Designing a minibinder against UPF0735 ACT domain-containing protein EC1_19550

Target, from Bacillota: MSKFFVVSSDILPEVLEKVIEARTLLISGKAKRISEAVKEVGISRGTFYKYKDAVFSLDQDQSRRNAVVSMIIKNEKGALSKVLSLVSVKQVNVLAINQTIPINGIHNLSLTLDITDLEISIQALLKLMEAMPMVDKAELVAVE

Starting binder: SFEEFLADLEQMSIAELEALIARFREELKEVKRAWIEDEDIEDDEYKAKKAAVQLRIAHSLLALSQKRQQQ

Folding the sequences together gives this model.
Amino acid sequence: MSKFFVVSSDILPEVLEKVIEARTLLISGKAKRISEAVKEVGISRGTFYKYKDAVFSLDQDQSRRNAVVSMIIKNEKGALSKVLSLVSVKQVNVLAINQTIPINGIHNLSLTLDITDLEISIQALLKLMEAMPMVDKAELVAVE
Amino acid sequence: SFEEFLADLEQMSIAELEALIARFREELKEVKRAWIEDEDIEDDEYKAKKAAVQLRIAHSLLALSQKRQQQ
């Protein structure tokens, strides 16, 4: 576990203040992408990633986020592939898949997802999933 | 082709699928590192490469889940 200290911004090297500024732009939504944020404050992506896990303002939260989603889908050719394509296009990484044996054309599916890079809300993703013709239900089970 | 990839997955053992998933996860890290280090790589190009690898991981995990059910 890394040691952390609380220090005044007055003594921070300028590059570290810029890392914090870039994070603030991303959290506030003033910058939608890391490349926008770092360009705005005048640092490289390399500099941002070098320090992003080492320097924070007192009210920032940079924890990794995982979600477990339960789905009921029709057992149709290509149904699962279409769901996985949607998830991947939305910058979500699948960490695990658990499924039951289909019964009467119905599949129960549990997806463990890394949603750290998801650019929409988890609720919006669930609505997109439920809008798919082969998906009967998509439910958030847990968020970590 | 992607269809050939999916057909190959059906023929893999559990151990082979686990090794493949580990390899793709390393590739995902390499794609991110390249994007961080090369300012000329556009965000959309990075996201497309990332999504392609993530899709292969997802299908490999699906194949793994199906293989485990056959036991």
């Amino acid at each position: 576990m890394s040691k952390f200290f609380v220090v005044s911004s007055d003594i921070l090297p300028e590059v570290l203040e810029k890392v914090i500024e870039a994070r603030t732009l991303l959290i506030s939504g003033k910058a939608k992408r890391i490349s926008e944020a770092v360009k705005e404050v005048g640092i490289s992506r390399g500099t941002f990633y070098k320090y992003k896990d080492a320097v924070f303002s007192l009210d920032q939260d940079q924890s990794r986020r995982n979600a477990v989603v339960s789905m009921i889908i029709k057992n149709e050719k290509g149904a699962l592939s279409k769901v996985l394509s949607l998830v991947s296009v939305k910058q979500v990484n699948v960490l695990a898949i658990n499924q039951t044996i289909p019964i009467n054309g119905i599949h129960n599916l549990s997806l463990t997802l890394d949603i750290t890079d998801l650019e929409i809300s988890i609720q919006a993703l669930l609505k997109l999933m439920e809008a798919m013709p082969m998906v009967d239900k998509a439910e958030l089970v847990a968020v970590e | 082709s992607f269809e050939e990839f999916l057909a190959d997955l059906e023929q893999m053992s559990i151990a082979e699928l686990e090794a493949l998933i580990a390899r793709f996860r390393e590739e995902l890290k390499e794609v991110k590192r390249a994007w961080i280090e090369d300012e000329d790589i556009e965000d959309d190009e990075y996201k497309a490469k990332k999504a392609a690898v993530q899709l292969r991981i997802a299908h490999s995990l699906l194949a793994l889940s199906q293989k485990r059910q056959q036991q």

The structures and binding effects described here come from computation, so treat them as plausible estimates that no experiment has checked.

1. Swapping the binder's leucine 62 to valine and serine 65 to arginine gives a far poorer predicted binder. In the starting design, these helix 3 residues do different jobs: Leu62 rests against the target's Leu80, Leu84 and Ile97, while Ser65 hydrogen-bonds to the target's Gln99. The variant cannot be placed reliably on the target. Valine may be too short or arginine too bulky, but their effects cannot be separated. The starting sequence remains the working design.

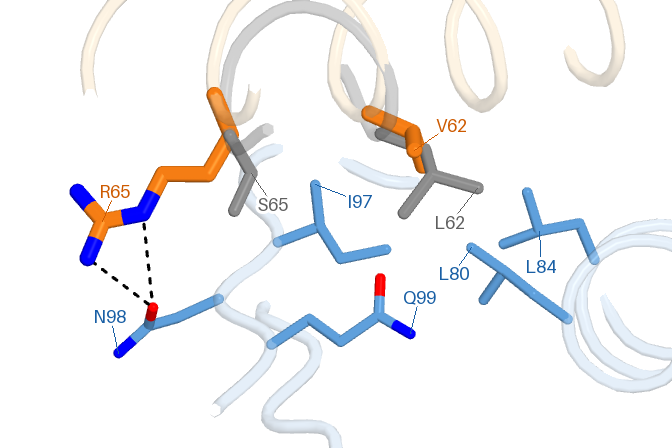
Leucine 62 to valine and serine 65 to arginine near the target's Leu80, Leu84, Ile97 and Gln99, with old side chains gray, new ones orange and target residues blue. In every panel, a dashed line is a polar contact in that particular model; the text counts only contacts that most of the models share.

2. With leucine 62 to glutamate alone, the binder underperforms in silico. Glutamate still reaches the target's Leu80 but loses Leu84 and Ile97, and the binder's Leu55 and Leu61 give up some packing too. Burying a carboxylate among hydrocarbon side chains is costly, so this patch probably needs a nonpolar partner. Leu62 stays.

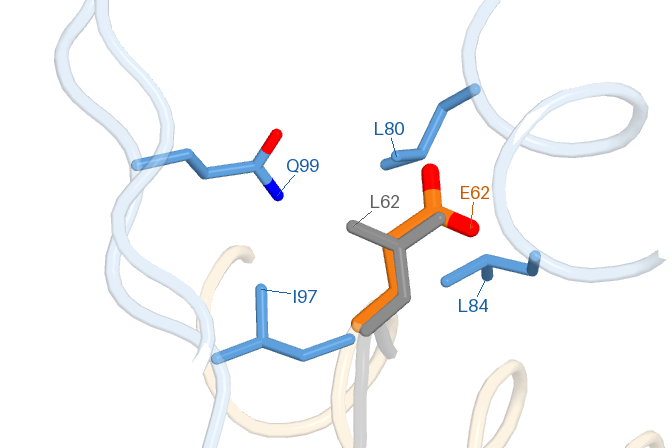
Leucine 62 to glutamate, with the target's Leu80, Leu84, Ile97 and Gln99.

3. Tryptophan 35 to tyrosine, in helix 2, outperforms the working design in silico. Tryptophan lies against the target's Ile34, Arg45 and Tyr49, and its backbone hydrogen-bonds to Arg45. Tyrosine gives up Ile34, retains the rest and adds a side-chain hydrogen bond to Arg45. A ring carrying a hydroxyl plausibly suits this partly polar surface. The swap is carried forward.

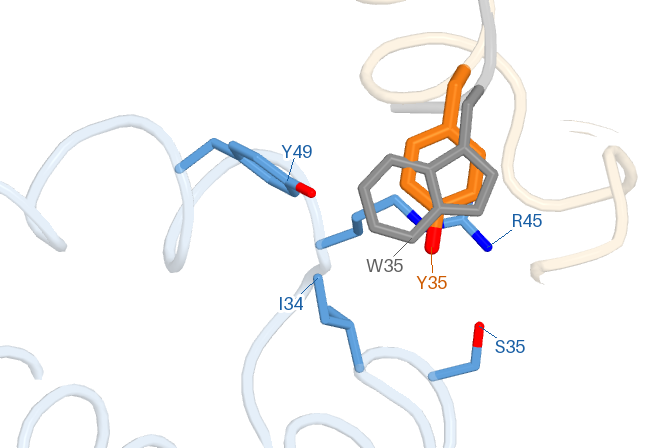
Tryptophan 35 to tyrosine, with the target's Ile34, Ser35, Arg45 and Tyr49.

4. Phenylalanine 24 to leucine together with glutamine 54 to methionine yields a much better predicted binder. Position 24, in helix 2, has no lasting contact with the target in either form. On helix 3, Gln54 touches only the target's Asn93, whereas Met54 spreads across Gln91, Val92 and Asn93, although the binder's Lys50 stops packing against Gln91. Broader nonpolar coverage is a reasonable explanation, but Leu24 could also contribute through the binder's fold. Both swaps enter the working design.

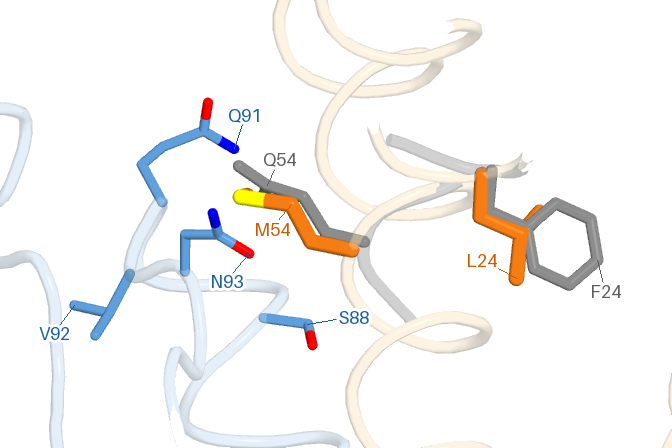
Glutamine 54 to methionine and phenylalanine 24 to leucine, with the target's Ser88, Gln91, Val92 and Asn93.

5. This round combines arginine 25 to glutamate, lysine 50 to glutamate, isoleucine 57 to leucine and glutamine 69 to glycine, and it underperforms badly in silico. The binder loses the hydrogen bonds from Arg25 and Gln69 to the target backbone at Leu95 and Gln99, respectively. Glu50 still bonds to the target's Gln91, but a salt bridge with the target's Asp117 becomes a meeting of like charges. Position 57 is marginal to the interface either way. Repulsion and lost polar contacts probably add up, and none of the swaps is kept.

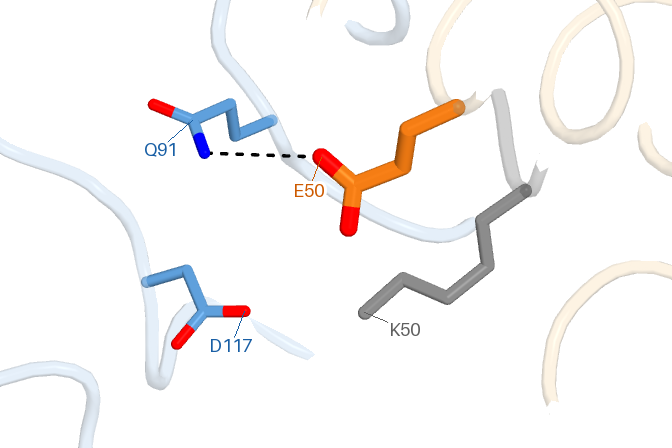
Lysine 50 to glutamate, with the target's Gln91 and Asp117.

6. Leucine 28 to alanine with methionine 54 to tyrosine leaves predicted binding about level. In helix 2, Leu28 only grazes the target's Asn93, so alanine has little contact to lose. Tyr54 covers the same target residues as methionine and adds Ser88. Meanwhile, the binder's Lys32 comes near the target's Lys52, a repulsive pairing. Gains and losses may cancel, and the working design is unchanged.

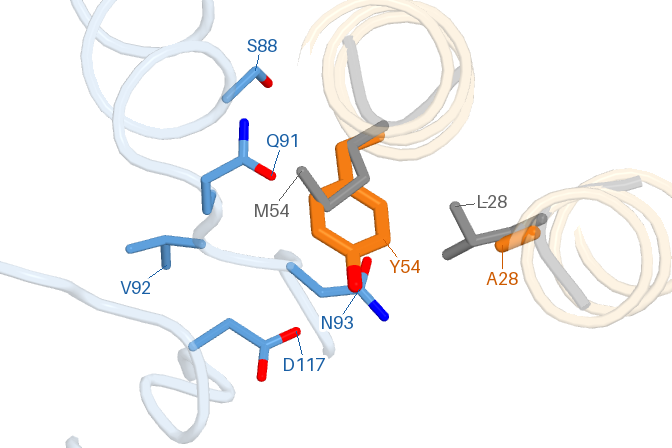
Methionine 54 to tyrosine and leucine 28 to alanine, with the target's Ser88, Gln91, Val92, Asn93 and Asp117.

7. A far poorer predicted binder results from leucine 28 to phenylalanine plus leucine 55 to tyrosine. The binder's Leu55, in helix 3, normally sits against the target helix at Leu84, Ser85 and Ser88, while Leu28 is peripheral. With both rings present, no trustworthy binding arrangement emerges. Crowding at position 55 is plausible, though Phe28 might also disturb the binder's own packing. Both leucines remain.

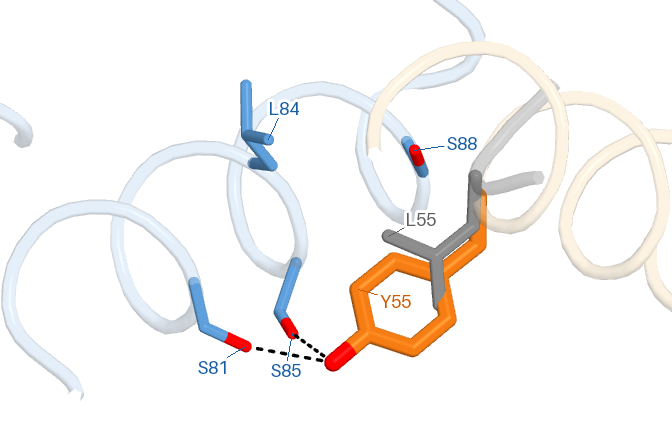
Leucine 55 to tyrosine, with the target's Ser81, Leu84, Ser85 and Ser88.

8. When tyrosine 35 to glutamate is paired with glutamine 66 to histidine, the design underperforms in silico. Glu35 makes none of tyrosine's contacts with the target's Arg45 and Tyr49, and the binder's Ile36, Asp38 and Glu39 lose contacts there as well. Position 66, in helix 3, merely brushes the target's Gln99 in both forms. Removing the ring is therefore the likelier cause, and a nearby arginine evidently does not guarantee a salt bridge. Neither swap is adopted.

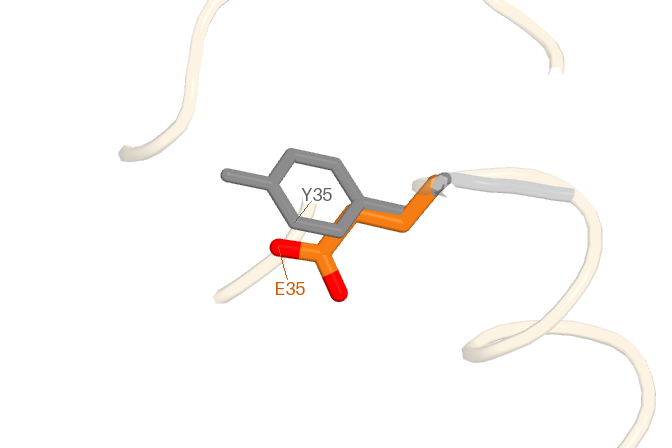
Tyrosine 35 to glutamate, with the old binder overlaid on the new pose and no target residue near enough to draw.

9. Aspartate 38 to threonine, leucine 55 to phenylalanine, alanine 58 to isoleucine and serine 65 to alanine together make a much poorer predicted binder. In the binder's loop, Thr38 loses the backbone hydrogen bond to the target's Arg45, and Ala65 cannot bond to the target's Gln99. Ile58 adds the target's Val87 and Ser88 to alanine's contacts with Leu84 and Val94, but the binder's Phe55 and His59 both lose Leu84. The larger side chains may prop helix 3 away from its seat, although no swap is isolated. All are dropped.

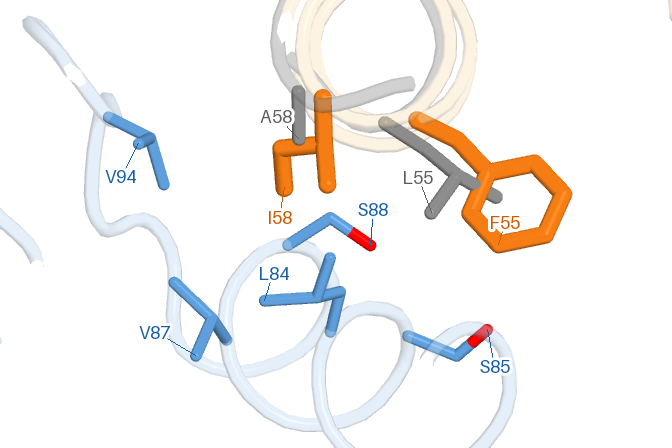
Alanine 58 to isoleucine and leucine 55 to phenylalanine, with the target's Leu84, Ser85, Val87, Ser88 and Val94.

10. On its own, alanine 58 to tryptophan underperforms by a wide margin in silico. Alanine's methyl group fits against the target's Leu84 and Val94, where a helix meets a strand. With tryptophan, the model finds no dependable pose. The likely reason is lack of room, which would also fit the isoleucine result in round 9. Ala58 is retained.

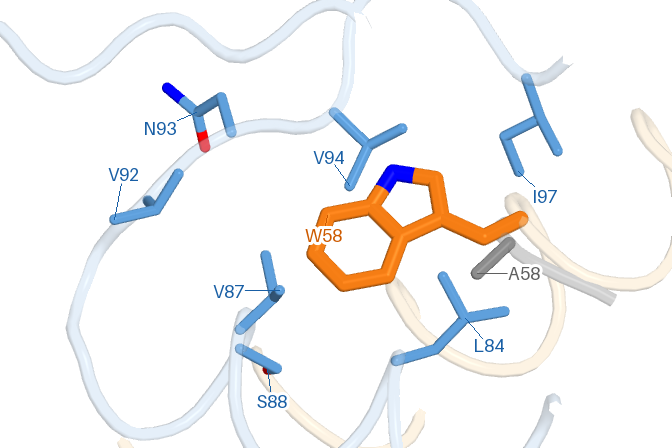
Alanine 58 to tryptophan, with target residues including Leu84, Val87, Ser88 and Val94.

11. Methionine 54 to tyrosine, now with alanine 58 to glutamine, produces a far poorer predicted binder. Tyr54 makes the same contacts as in round 6, and Gln58 still touches the target's Leu84 and Val94. The binder's Leu55 loses the target's Ser85, however, and its Asp38 and Glu39 lose hydrogen bonds to the target's Arg45, even as its Glu42 gains a salt bridge there. Since Tyr54 was tolerated earlier, suspicion falls on a longer, polar side chain in a tight nonpolar site. The working design stands.

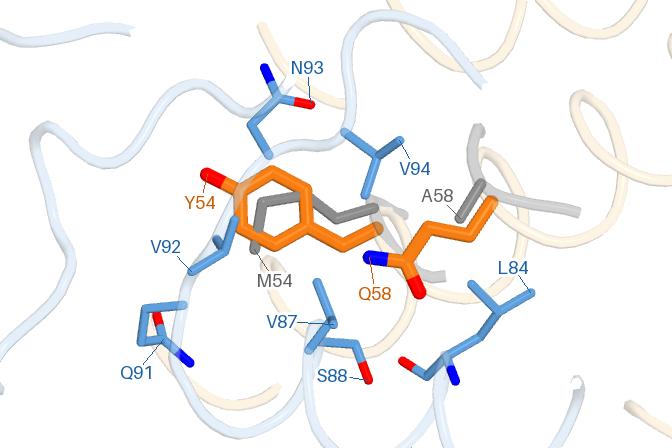
Methionine 54 to tyrosine and alanine 58 to glutamine, with target residues including Leu84, Ser88, Asn93 and Val94.

12. The combination of leucine 28 to alanine, isoleucine 36 to aspartate, methionine 54 to tyrosine and serine 65 to asparagine outperforms the working design in silico. Ala28 and Tyr54 behave as in round 6, where they were jointly neutral, which points to one or both of the other swaps. At the end of helix 2, Ile36 packs against the target's Tyr49, whereas Asp36 bonds to it through its backbone and touches the target's Ile34. The region rearranges: the binder's Tyr35 leaves the target's Arg45 and Tyr49 for Arg33, which also bonds to the backbone of the binder's Asp38 and Glu39. Asn65 reaches the target's Asn98 and bonds to the backbone of Gln99, as suits an amide. All four swaps are carried forward.

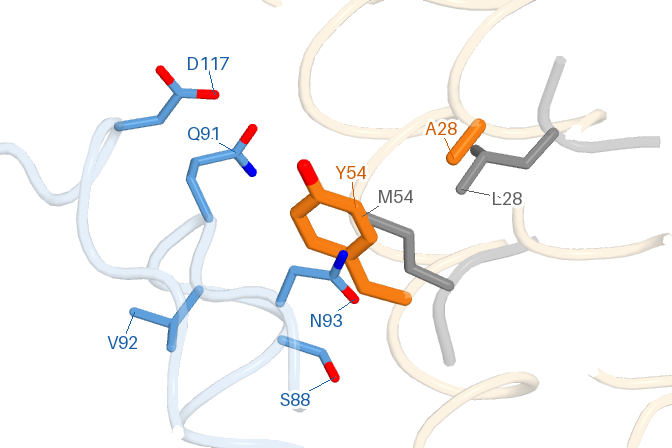
Methionine 54 to tyrosine and leucine 28 to alanine, with the target's Ser88, Gln91, Val92, Asn93 and Asp117.

13. Glutamate 37 to aspartate makes no appreciable difference in silico. The binder's Glu37, in helix 2, lies against the target's Tyr49 and bonds through its backbone to Arg45. The shorter aspartate holds neither contact, and the binder's Glu39 loses its salt bridge to Arg45. These losses do not explain the level outcome, unless they matter little. Glu37 stays.

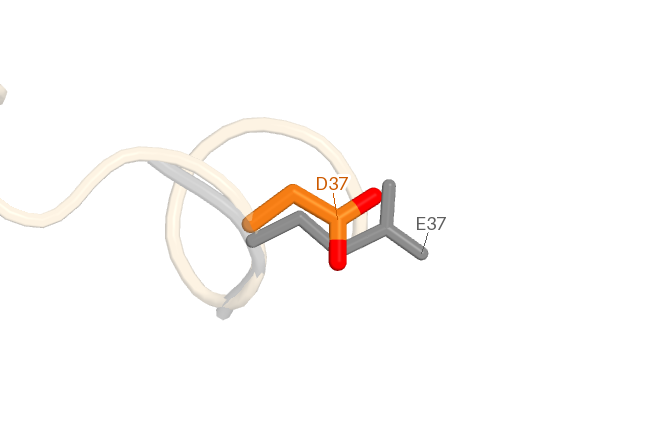
Glutamate 37 to aspartate, with the old binder overlaid on the new pose and no target residue within drawing range.

14. Predicted binding is also much the same after glutamine 69 to arginine. Near the end of helix 3, arginine preserves the hydrogen bond to the backbone of the target's Gln99 and adds one to that of Thr100. Bonds at an exposed edge compete with water, which may be why the addition brings no clear gain. The working design keeps Gln69.

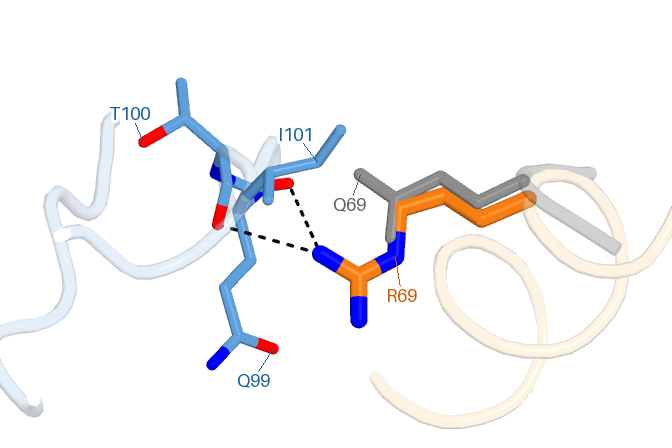
Glutamine 69 to arginine, with the target's Gln99, Thr100 and Ile101.

15. With aspartate 36 to proline, alanine 51 to glutamate, leucine 55 to phenylalanine and leucine 61 to glutamine, the binder underperforms heavily in silico. Pro36 loses the target's Ile34 and Tyr49, and neighboring binder residues let go of the target's Arg33. On helix 3, Glu51 gains packing against the target's Val89, but Phe55 again misses Leu84. Gln61 trades leucine's packing on the target's Val94 and Leu95 for a hydrogen bond to the Leu95 backbone. The new contacts seemingly cannot replace the lost ones, and the whole set is discarded.

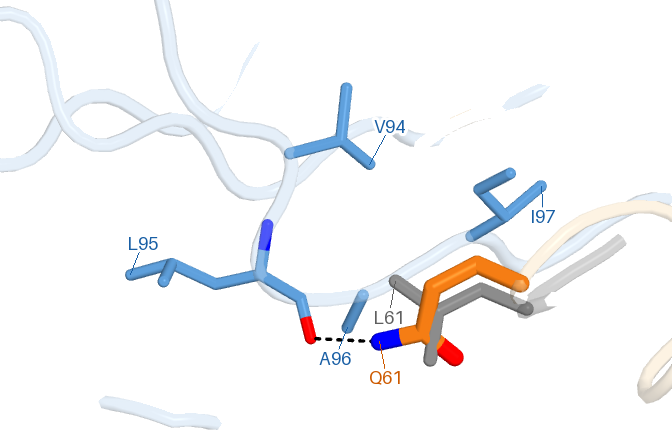
Leucine 61 to glutamine, with the target's Val94, Leu95, Ala96 and Ile97.

16. Aspartate 38 to serine, lysine 47 to phenylalanine, tyrosine 54 to glutamine and glutamine 69 to leucine give a much poorer predicted binder. The backbone bond at position 38 moves from the target's Arg33 to Arg45. Phe47, in helix 3, touches the target's Arg33 and Gln91 but forfeits lysine's salt bridge with Glu119. Gln54 shrinks back to the target's Asn93 alone, and Leu69 touches the target's Gln99 without bonding. The result agrees with round 4 on the value of coverage at position 54, though any of these losses could contribute. Nothing is kept.

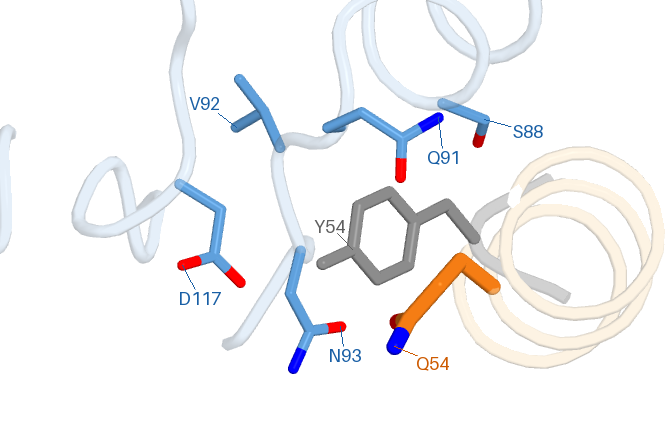
Tyrosine 54 to glutamine, with the target's Ser88, Gln91, Val92, Asn93 and Asp117.

17. Taken together, glutamate 39 to tyrosine, glutamate 42 to aspartate, leucine 55 to proline and leucine 61 to histidine underperform severely in silico. The binder shifts on the target. In the loop, Tyr39 loses glutamate's hold on the target's Arg33, Ser35 and Arg45, while position 42 has no stable contact either way. Pro55 retains only the target's Ser88 and may distort helix 3, since proline lacks the backbone hydrogen a helix needs. His61 preserves leucine's packing and adds a bond to the backbone of the target's Leu95, making it a less obvious suspect. The swaps are not carried forward.

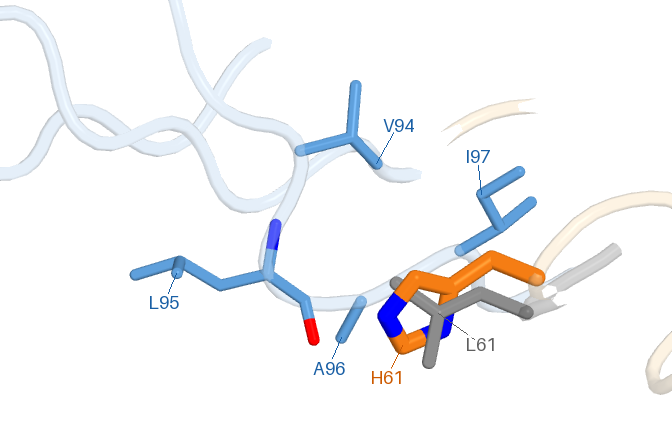
Leucine 61 to histidine, with the target's Val94, Leu95, Ala96 and Ile97.

The best design overall comes from round 12. It is a far better predicted binder than the start, and its interface is modelled with confidence. It carries Leu24, Ala28, Tyr35, Asp36, Tyr54 and Asn65.

Final binder: SFEEFLADLEQMSIAELEALIARLREEAKEVKRAYDEDEDIEDDEYKAKKAAVYLRIAHSLLALNQKRQQQ

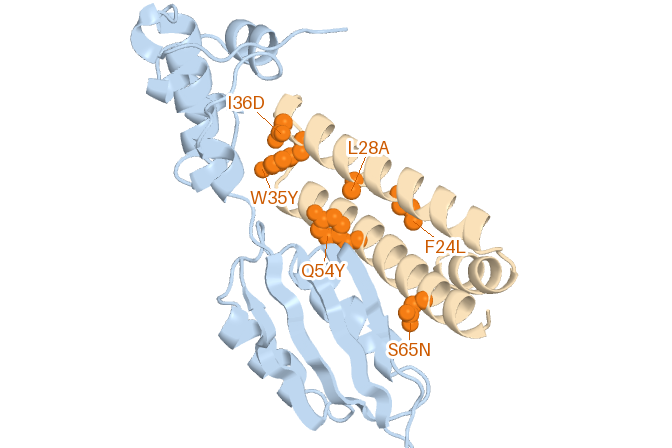
The final complex, with the target pale blue, the binder pale orange and side chains that differ from the start as orange spheres.

For this target, the predictions favor a closely fitting nonpolar face on the binder's helix 3. Leucines at 55, 61 and 62 and a small alanine at 58 cover the target's Leu80, Leu84, Val94, Leu95 and Ile97, with the binder's His59 bonding to the target's Ser81 alongside. The evidence is clearest against bulk at 58 and an acid at 62. Every replacement of Leu55 also fares badly, though always in company with other swaps. Position 54 appears to want a long, largely nonpolar side chain, methionine or tyrosine, across the target's Gln91 to Asn93.

Around that face, the favored binder has lysines at 47 and 50 opposite the target's Glu119 and Asp117. It offers hydrogen-bond donors at 25, 65 and 69 to the target backbone at Leu95 and Gln99, with glutamine or arginine serving equally at 69. Tyrosine at 35, followed by an acidic stretch, meets the target's Arg33, Ile34, Arg45 and Tyr49. The predictions argue against removing that ring, reversing the charge at 50, putting proline into the contacting helices or trading close packing for an extra hydrogen bond, although these warnings rest on combined swaps.